Designing a minibinder for a putative secreted protein of Ixodes ricinus

This site on a putative secreted protein from the tick Ixodes ricinus poses a problem of mixed chemistry. Its strands and loops display aromatic rings among amides, hydroxyls and charged groups, so a helical binder has to cover greasy surface without leaving polar atoms buried and unpaired. All structures and binding effects here are computed, and only experiments could confirm them.

Target sequence: MIAALFLVIQLLGQSESQTILCDGDFPNATEVMVKLPRTYRLQSAFNVSNLDCVYQVFYNITHRNKTYKKYNLVYMYTVKKYKDFQDQPFYVRGVENYTIILAYKPDEYFQPEKKELILYSDKETCMVTKDPNSHFTSNVCSLLVTEASFYDPRKECTQAFIRHCGHAAYNFTSISRCVNRTDYN

Starting binder: MEKYIKQYKDIMSFDGPLDKAVQMFLKLYYDMMDALFNGENFSKEDLKLMLENVEDVFLHLVSRHKKAGTLLRSDTSFKALELMAVLEQKIAQ

The two are predicted to dock like this:
């Protein structure tokens, strides 16, 4: 009786500082990737003016019988007058609730890992993502949206970005190079 | 600043193996990033020169890879773009 009461008091004390959760916060990451396979960066907590547009593509099929499903990140950039793209393939090694465990190679067991947290999603038009360990990347905290919503994002999405990331340091203004360039010219 | 200008000139004039040129850039990258995040103070004029030099080195390496029929590695490209973004952010402060 006394020991059980003591344990209950400790658990209540631990929960007293709970963060206010909004609808769509910390969703199931697998569901989000499946429902939002191709998304475009709309807002970033980091200033990235040399990037014209950025997108991510989740491939929910096992290509070439590989162990891990591909989640590609593509940057379209302009440096001075030179325009080109760069991709960084990631591979989904696992999912832990709202956390994606990403590998750099498609099937090696021993390799470095990267985490990507999905902090919010409406599972329809947007997600807010963060790399919790990034100190030097432009991918600190981002709002990603579908093509259809890029030029008219839902208020819930931009509010979720502010809630999780703070003020946008950069707003992308166009995805024309990312949408049109996906023909792999 | 004298250090970074020398590194820039060394990379731009280097005509040896491309792998070595990339290693010289990576050293410049880590040296600049370390200084910027350890709070070393640079004037806006110095930051702008650092940015222009990093842009020039990046485009130089892209051009050398194109002539060699190879591709600049994605992790090297992302480091260059990251350093440019960090410098732009510092200039804007």
């Amino acid at each position: 009786m006394i020991a059980a009461l003591f344990l209950v008091i400790q658990l209540l004390g631990q929960s007293e500082s709970q963060t206010i959760l909004c609808d769509g916060d910390f969703p199931n990451a697998t569901e989000v990737m499946v429902k939002l396979p191709r998304t475009y960066r709309l807002q970033s907590a980091f200033n990235v003016s040399n990037l014209d547009c950025v997108y991510q593509v989740f491939y929910n099929i096992t290509h070439r019988n590989k162990t891990y499903k591909k989640y590609n990140l593509v940057y379209m950039y302009t440096v001075k007058k030179y325009k080109d793209f760069q991709d960084q393939p990631f591979y989904v090694r696992g999912v832990e609730n709202y956390t994606i465990i990403l590998a750099y190679k498609p099937d090696e067991y021993f390799q470095p890992e990267k985490k990507e947290l999905i902090l919010y999603s409406d599972k329809e038009t947007c997600m807010v993502t963060k790399d919790p360990n990034s100190h030097f990347t432009s991918n600190v905290c981002s709002l990603l949206v579908t093509e259809a919503s890029f030029y008219d994002p839902r208020k819930e999405c931009t509010q979720a970005f502010i809630r999780h990331c703070g003020h946008a340091a950069y707003n992308f203004t166009s995805i024309s190079r990312c949408v049109n360039r996906t023909d792999y010219n | 600043m004298e250090k970074y200008i020398k590194q820039y000139k060394d990379i731009m004039s280097f005509d040896g193996p491309l792998d070595k040129a990339v290693q010289m850039f990576l050293k410049l990258y880590y040296d600049m990033m370390d200084a910027l995040f350890n709070g070393e103070n640079f004037s806006k004029e110095d930051l702008k020169l650092m940015l222009e030099n990093v842009e020039d080195v990046f485009l130089h390496l892209v051009s050398r890879h194109k002539k060699a029929g190879t591709l600049l590695r994605s992790d090297t490209s992302f480091k260059a773009l990251e350093l440019m973004a960090v410098l732009e952010q510092k200039i804007a402060q």

Each round mutates the baseline, meaning the best binder so far.

1. What does p.Met84Trp do in helix 4? Predicted binding is weaker, and the starting binder remains the baseline. Tryptophan rests against target Val79 just as methionine does, while binder Phe58 loses its contact with that valine. The bulky indole may crowd a neighbor without finding a new partner of its own.

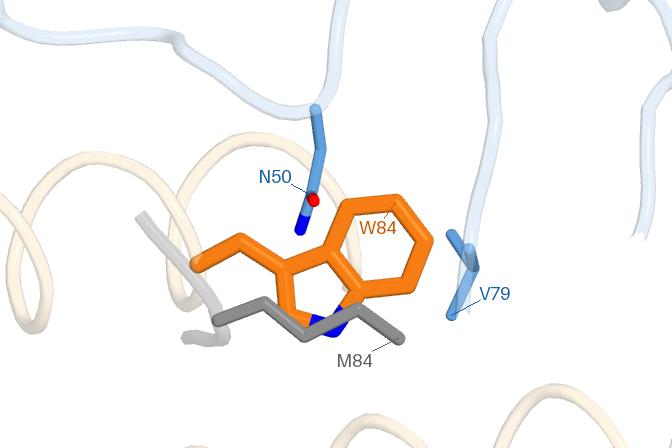
The p.Met84Trp mutation, with the old side chain in gray, the new one in orange, and target Asn50 and Val79 in blue. Only one of the repeated predictions is pictured each time, with dashes for its possible hydrogen bonds; the description keeps to bonds found in a majority of the models.

2. How does p.Phe37Asp/p.Phe78Ile/p.Glu82Phe fare across helices 2 and 4? It is expected to enhance affinity, and all three mutations enter the baseline. Binder Phe82 keeps the glutamate's contacts with target Phe136 and Thr137 and adds Phe46, His135 and Ser138. Binder Ile78 reaches target Gln88 as well as Tyr75, and Asp37 trades packing against target Phe136 for a hydrogen bond to His135. A ring plausibly suits the aromatic loops better than a carboxylate, though this round isolates no single mutation.

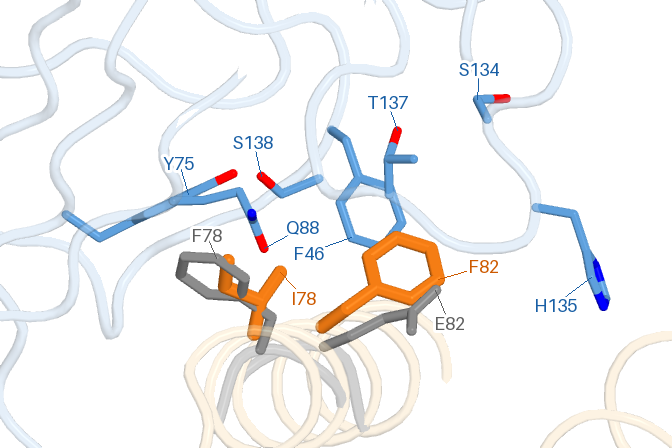
The p.Glu82Phe/p.Phe78Ile mutations with target Phe46, Tyr75, Gln88, His135, Thr137 and Ser138.

3. What happens with p.Ile78Phe alone? This reversal is computed to be unfavorable, so isoleucine stays. The ring retains target Tyr75 and Gln88 and also meets Gln86 and Asp87. These added partners are polar, and covering them with a hydrophobic ring may cost more than it returns.

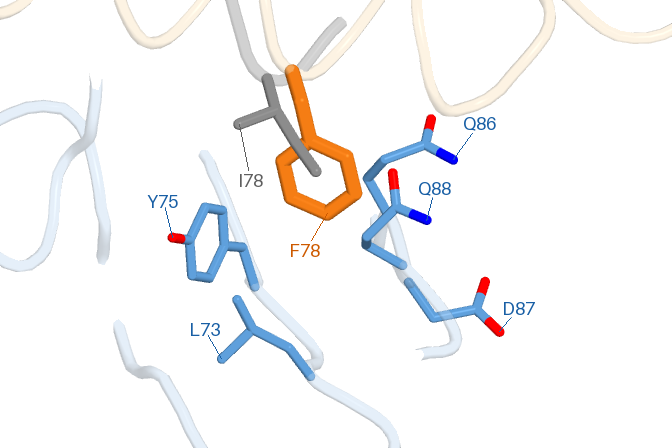
The p.Ile78Phe mutation beside target Leu73, Tyr75, Gln86, Asp87 and Gln88.

4. How does p.Asp37Phe/p.Glu55Gln/p.Ile78Phe compare? Predicted binding is weaker than for the baseline. Binder residue 37 switches from target His135 back to Phe136, while Gln55 in helix 3 keeps the glutamate's contacts with target Val79 and Lys80. Binder Phe82 loses target Phe46. Since Phe78 is unfavorable alone, the other two mutations cannot be judged here.

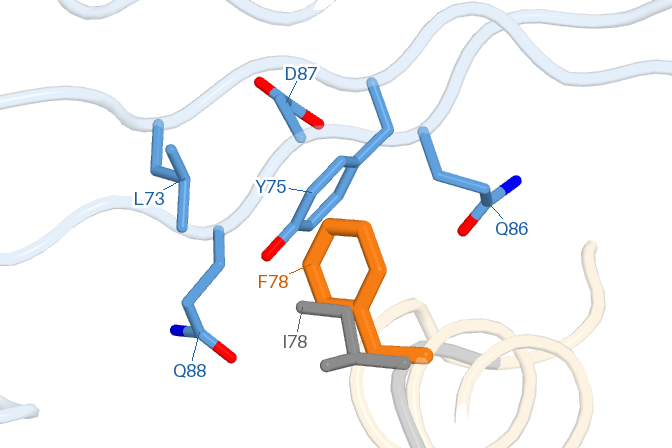
The p.Ile78Phe mutation from this set, with target Leu73, Tyr75, Gln86, Asp87 and Gln88.

5. What follows from p.Glu52Tyr/p.Asp75Asn/p.Leu81Ser in helices 3 and 4? The set is expected to reduce affinity sharply and is dropped. In the baseline, binder Glu52 forms a salt bridge with target Lys80, Asp75 grazes target Gln88, and Leu81 lies against target Tyr77. The variant cannot be placed reliably on the target, so its contacts are unknown. Removing both a charge pair and a hydrophobic side chain is a plausible cause.

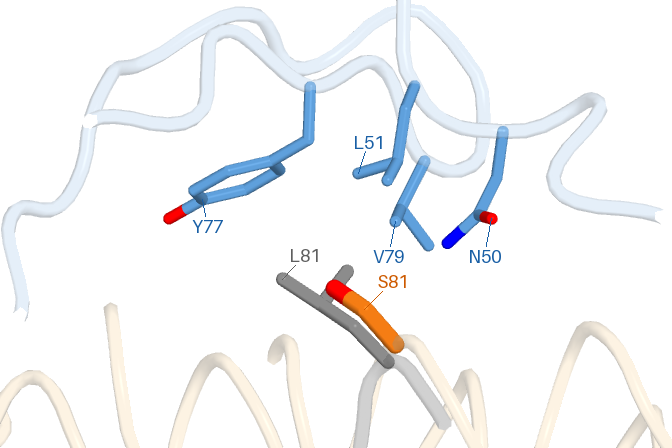
The p.Leu81Ser mutation with target Asn50, Leu51, Tyr77 and Val79.

6. What is the effect of p.Phe58Ile/p.Ile78Leu/p.Gln89Phe? It is computed to be unfavorable, and the baseline stands. In helix 3, binder Phe58 covers target Tyr77 and Val79, whereas isoleucine only brushes the valine. Binder Leu78 keeps target Tyr75 but loses Gln88, and Phe89 meets target Phe46 as glutamine does. Thinner packing over the strands may outweigh the contacts gained elsewhere.

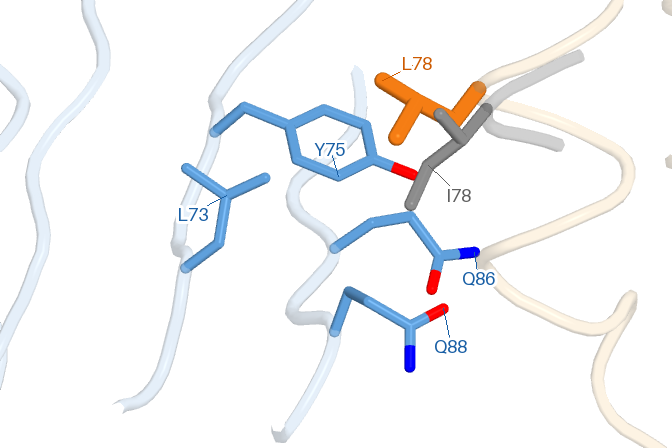
The p.Ile78Leu mutation near target Leu73, Tyr75, Gln86 and Gln88.

7. Where does p.Tyr29Arg/p.Asp37Asn/p.Ser74Thr lead? Predicted binding is weaker, so none is kept. Binder Arg29 in helix 2 sits more fully against target Phe136 than tyrosine does, and Thr74 in helix 4 adds a hydrogen bond to target Gln86. Binder Asn37, however, lacks the aspartate's bond to target His135. That loss may contribute, but the three effects cannot be separated.

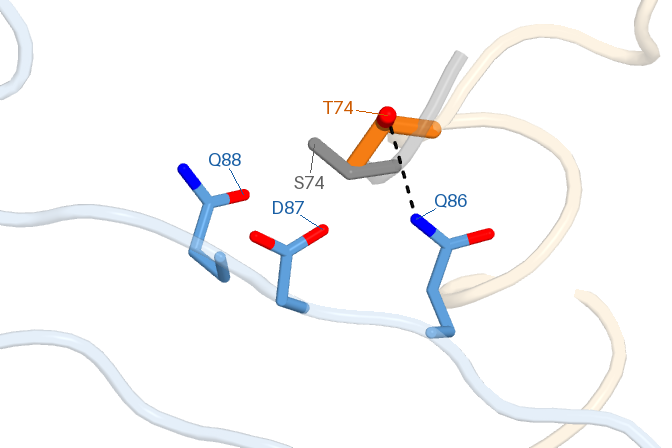
The p.Ser74Thr mutation with target Gln86, Asp87 and Gln88.

8. How does the binder respond to p.Tyr29Met/p.Phe58Lys/p.Gln89Ala? The combination is computed to be strongly unfavorable and is set aside. Binder Lys58 replaces ring packing against target Tyr77 and Val79 with a hydrogen bond to Tyr77, and neighboring Leu59 loses target Val79, Lys80 and Tyr82. Binder Met29 has no lasting partner, while residue 89 moves from target Phe46 to Asn47. A loosened helix 3 may explain much of the drop.

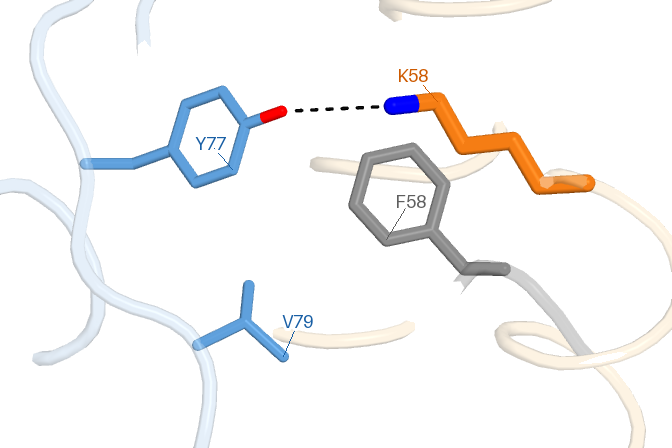
The p.Phe58Lys mutation beside target Tyr77 and Val79.

9. What does shortening an acid with p.Glu52Asp do? Predicted binding is about the same, and the baseline keeps glutamate. Either side chain forms a salt bridge with target Lys80, whose flexibility probably absorbs the difference in reach.

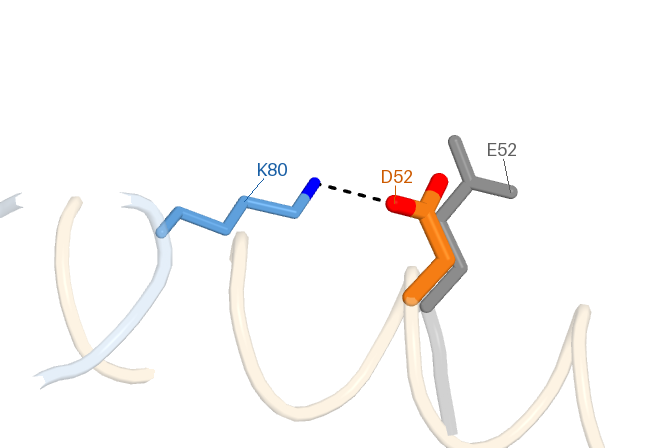
The p.Glu52Asp mutation with target Lys80.

10. What comes of p.Leu81Phe in helix 4? It is expected to enhance affinity and joins the baseline. Leucine touches target Tyr77 and makes a backbone hydrogen bond to Asn50, whereas phenylalanine nestles among target Asn50, Leu51, Tyr75, Tyr77 and Val79. The binder shifts, bringing its loop residues Leu71 onto target Gln86 and Gln88 and Arg73 onto target Tyr104, while helix 3 gives up some contact with target Lys80 and Tyr82. The broader ring appears to fill this largely hydrophobic patch more completely.

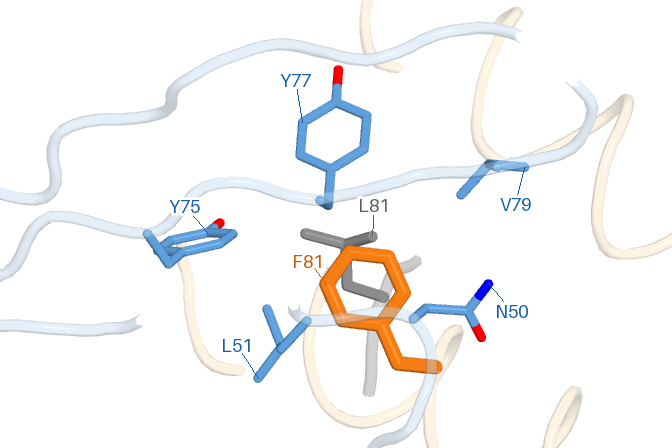
The p.Leu81Phe mutation among target Asn50, Leu51, Tyr75, Tyr77 and Val79.

11. How does p.Asp34Thr fare in helix 2? It is computed to be roughly neutral and is not adopted. Both side chains only skim target Phe136, which suggests that this position is peripheral. Binder Leu59 regains target Lys80 without evident benefit.

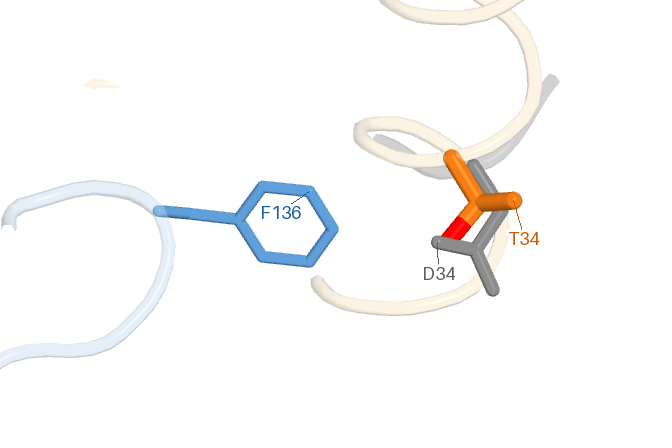
The p.Asp34Thr mutation near target Phe136.

12. What happens with p.Tyr29Ala/p.Arg73His/p.Ser74Gln? The set is expected to reduce affinity, leaving the baseline in place. Binder Ala29 loses target Thr137, and His73 stays against target Tyr104 without arginine's hydrogen bond. Binder Gln74 adds target Leu73 and Phe90 and bonds to Tyr75, but the backbone bond to target Gln88 disappears, as does the packing of binder Leu71. The glutamine's wider reach may not repay these losses.

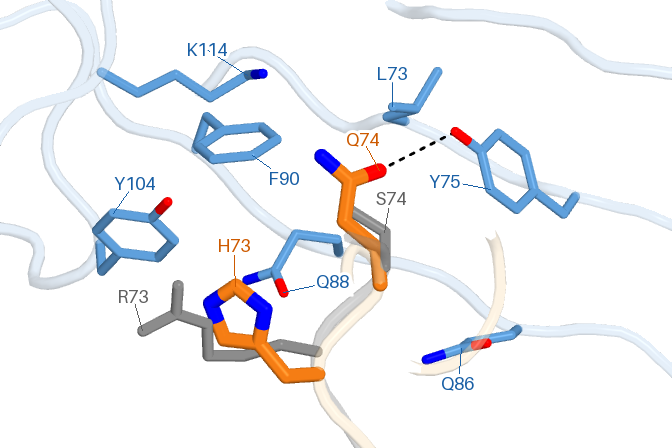
The p.Ser74Gln/p.Arg73His mutations with target Leu73, Tyr75, Gln86, Gln88, Phe90 and Tyr104.

13. What does p.Gln89Leu do near the end of helix 4? Expected affinity hardly changes, so glutamine stays. It only grazes target Asn47, and leucine finds no consistent partner, so there seems to be little to lose or gain from this swap.

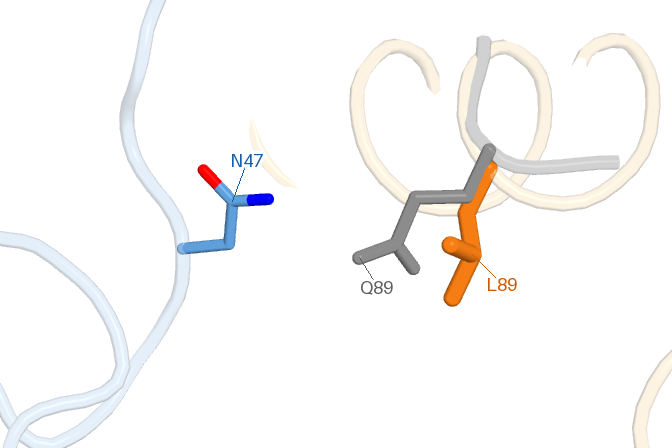
The p.Gln89Leu mutation near target Asn47.

14. How does p.Tyr29Val/p.Asp56Glu/p.Leu59Met compare? Predicted binding is level with the baseline, which is retained. Binder Glu56 preserves the salt bridge to target Lys80, although binder Glu52 loses its own. Binder Met59 holds target Val79 but not Tyr82, and residue 29 moves from target Thr137 to Phe136. Keeping an acid and a hydrophobic side chain at these helix 3 positions may be enough.

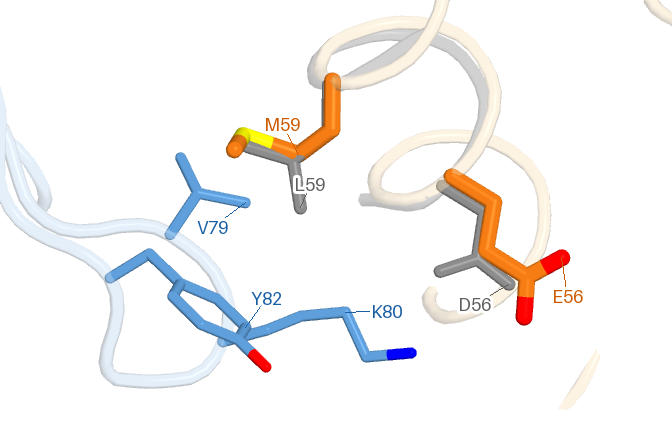
The p.Leu59Met/p.Asp56Glu mutations with target Val79, Lys80 and Tyr82.

15. What is the effect of p.Tyr29Leu/p.Phe58Glu/p.Ser77Asp? It is computed to be about neutral and is not carried forward. Binder Asp77 keeps serine's hydrogen bond to target Tyr75, and residue 29 exchanges target Thr137 for Phe136. Binder Glu58 loses target Tyr77 and scarcely reaches Val79, and the contacts do not explain why this is tolerated. Perhaps binder Phe81, absent in rounds 6 and 8, now covers that patch well enough.

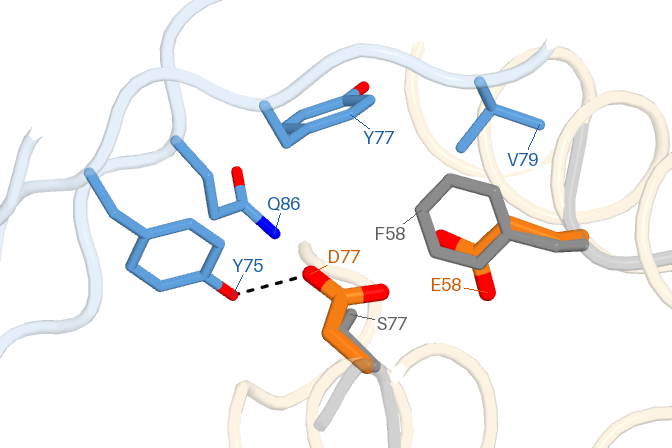
The p.Ser77Asp/p.Phe58Glu mutations with target Tyr75, Tyr77, Val79 and Gln86.

16. What follows from p.Asp56Gly/p.Ser74Val/p.Asp75Val? Predicted binding is much weaker, and the baseline holds. Binder Gly56 loses the salt bridge to target Lys80. Binder Val74 still touches target Gln88 but loses the backbone bond to it and the contact with Tyr75, while Val75 gives up a faint contact with target Tyr104. The whole binder shifts. Glycine and valine are also relatively poor helix formers, which may compound the lost polar interactions.

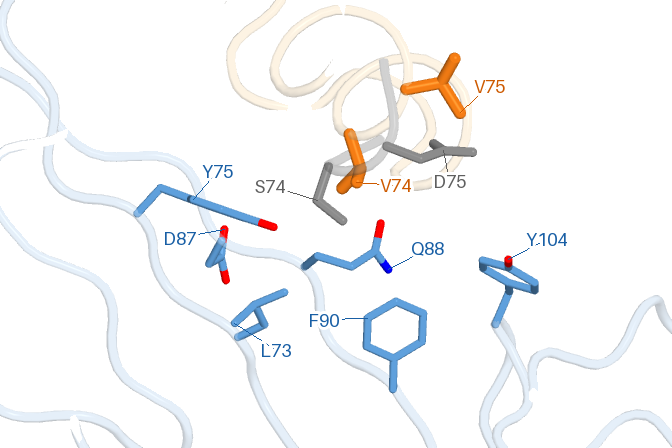
The p.Ser74Val/p.Asp75Val mutations with target Leu73, Tyr75, Asp87, Gln88, Phe90 and Tyr104.

The best design overall carries p.Phe37Asp/p.Phe78Ile/p.Leu81Phe/p.Glu82Phe, and its predicted binding is far stronger than that of the starting binder.

Its sequence: MEKYIKQYKDIMSFDGPLDKAVQMFLKLYYDMMDALDNGENFSKEDLKLMLENVEDVFLHLVSRHKKAGTLLRSDTSIKAFFLMAVLEQKIAQ

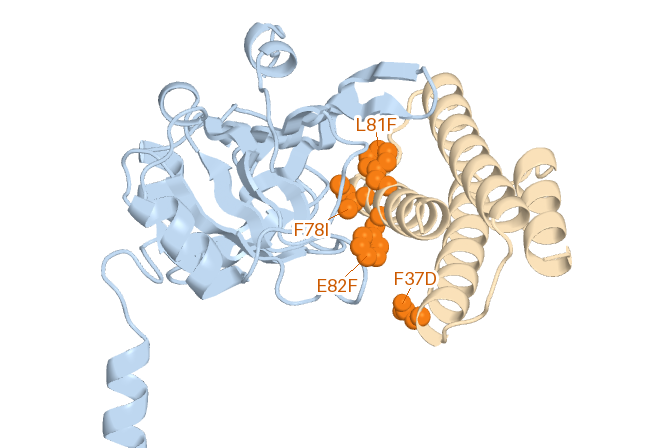
The whole final complex, with the target in pale blue, the binder in pale orange, and side chains that differ from the start as orange spheres.

The predictions favor a hydrophobic face on binder helix 4, sized to each position. Phenylalanine at 81 spans target Leu51, Tyr75, Tyr77 and Val79, while isoleucine is preferred to phenylalanine at 78, and single mutations support both choices. Binder Phe82 meets target Phe46 and Phe136, although its support comes only from a combined change.

Around this core, the favored design places acids at binder positions 52 and 56 beside target Lys80, and a hydrophobic residue at 59 against target Val79. It also makes hydrogen bonds from binder Arg73, Ser74 and Ser77 to target Tyr104, Gln88 and Tyr75, respectively. With Phe81 present, binder positions 29, 34, 58 and 89 tolerate some variation. The predictions disfavor tryptophan at 84 and, most strongly, the combinations that put serine at 81, lysine at 58, or glycine at 56 with valines at 74 and 75.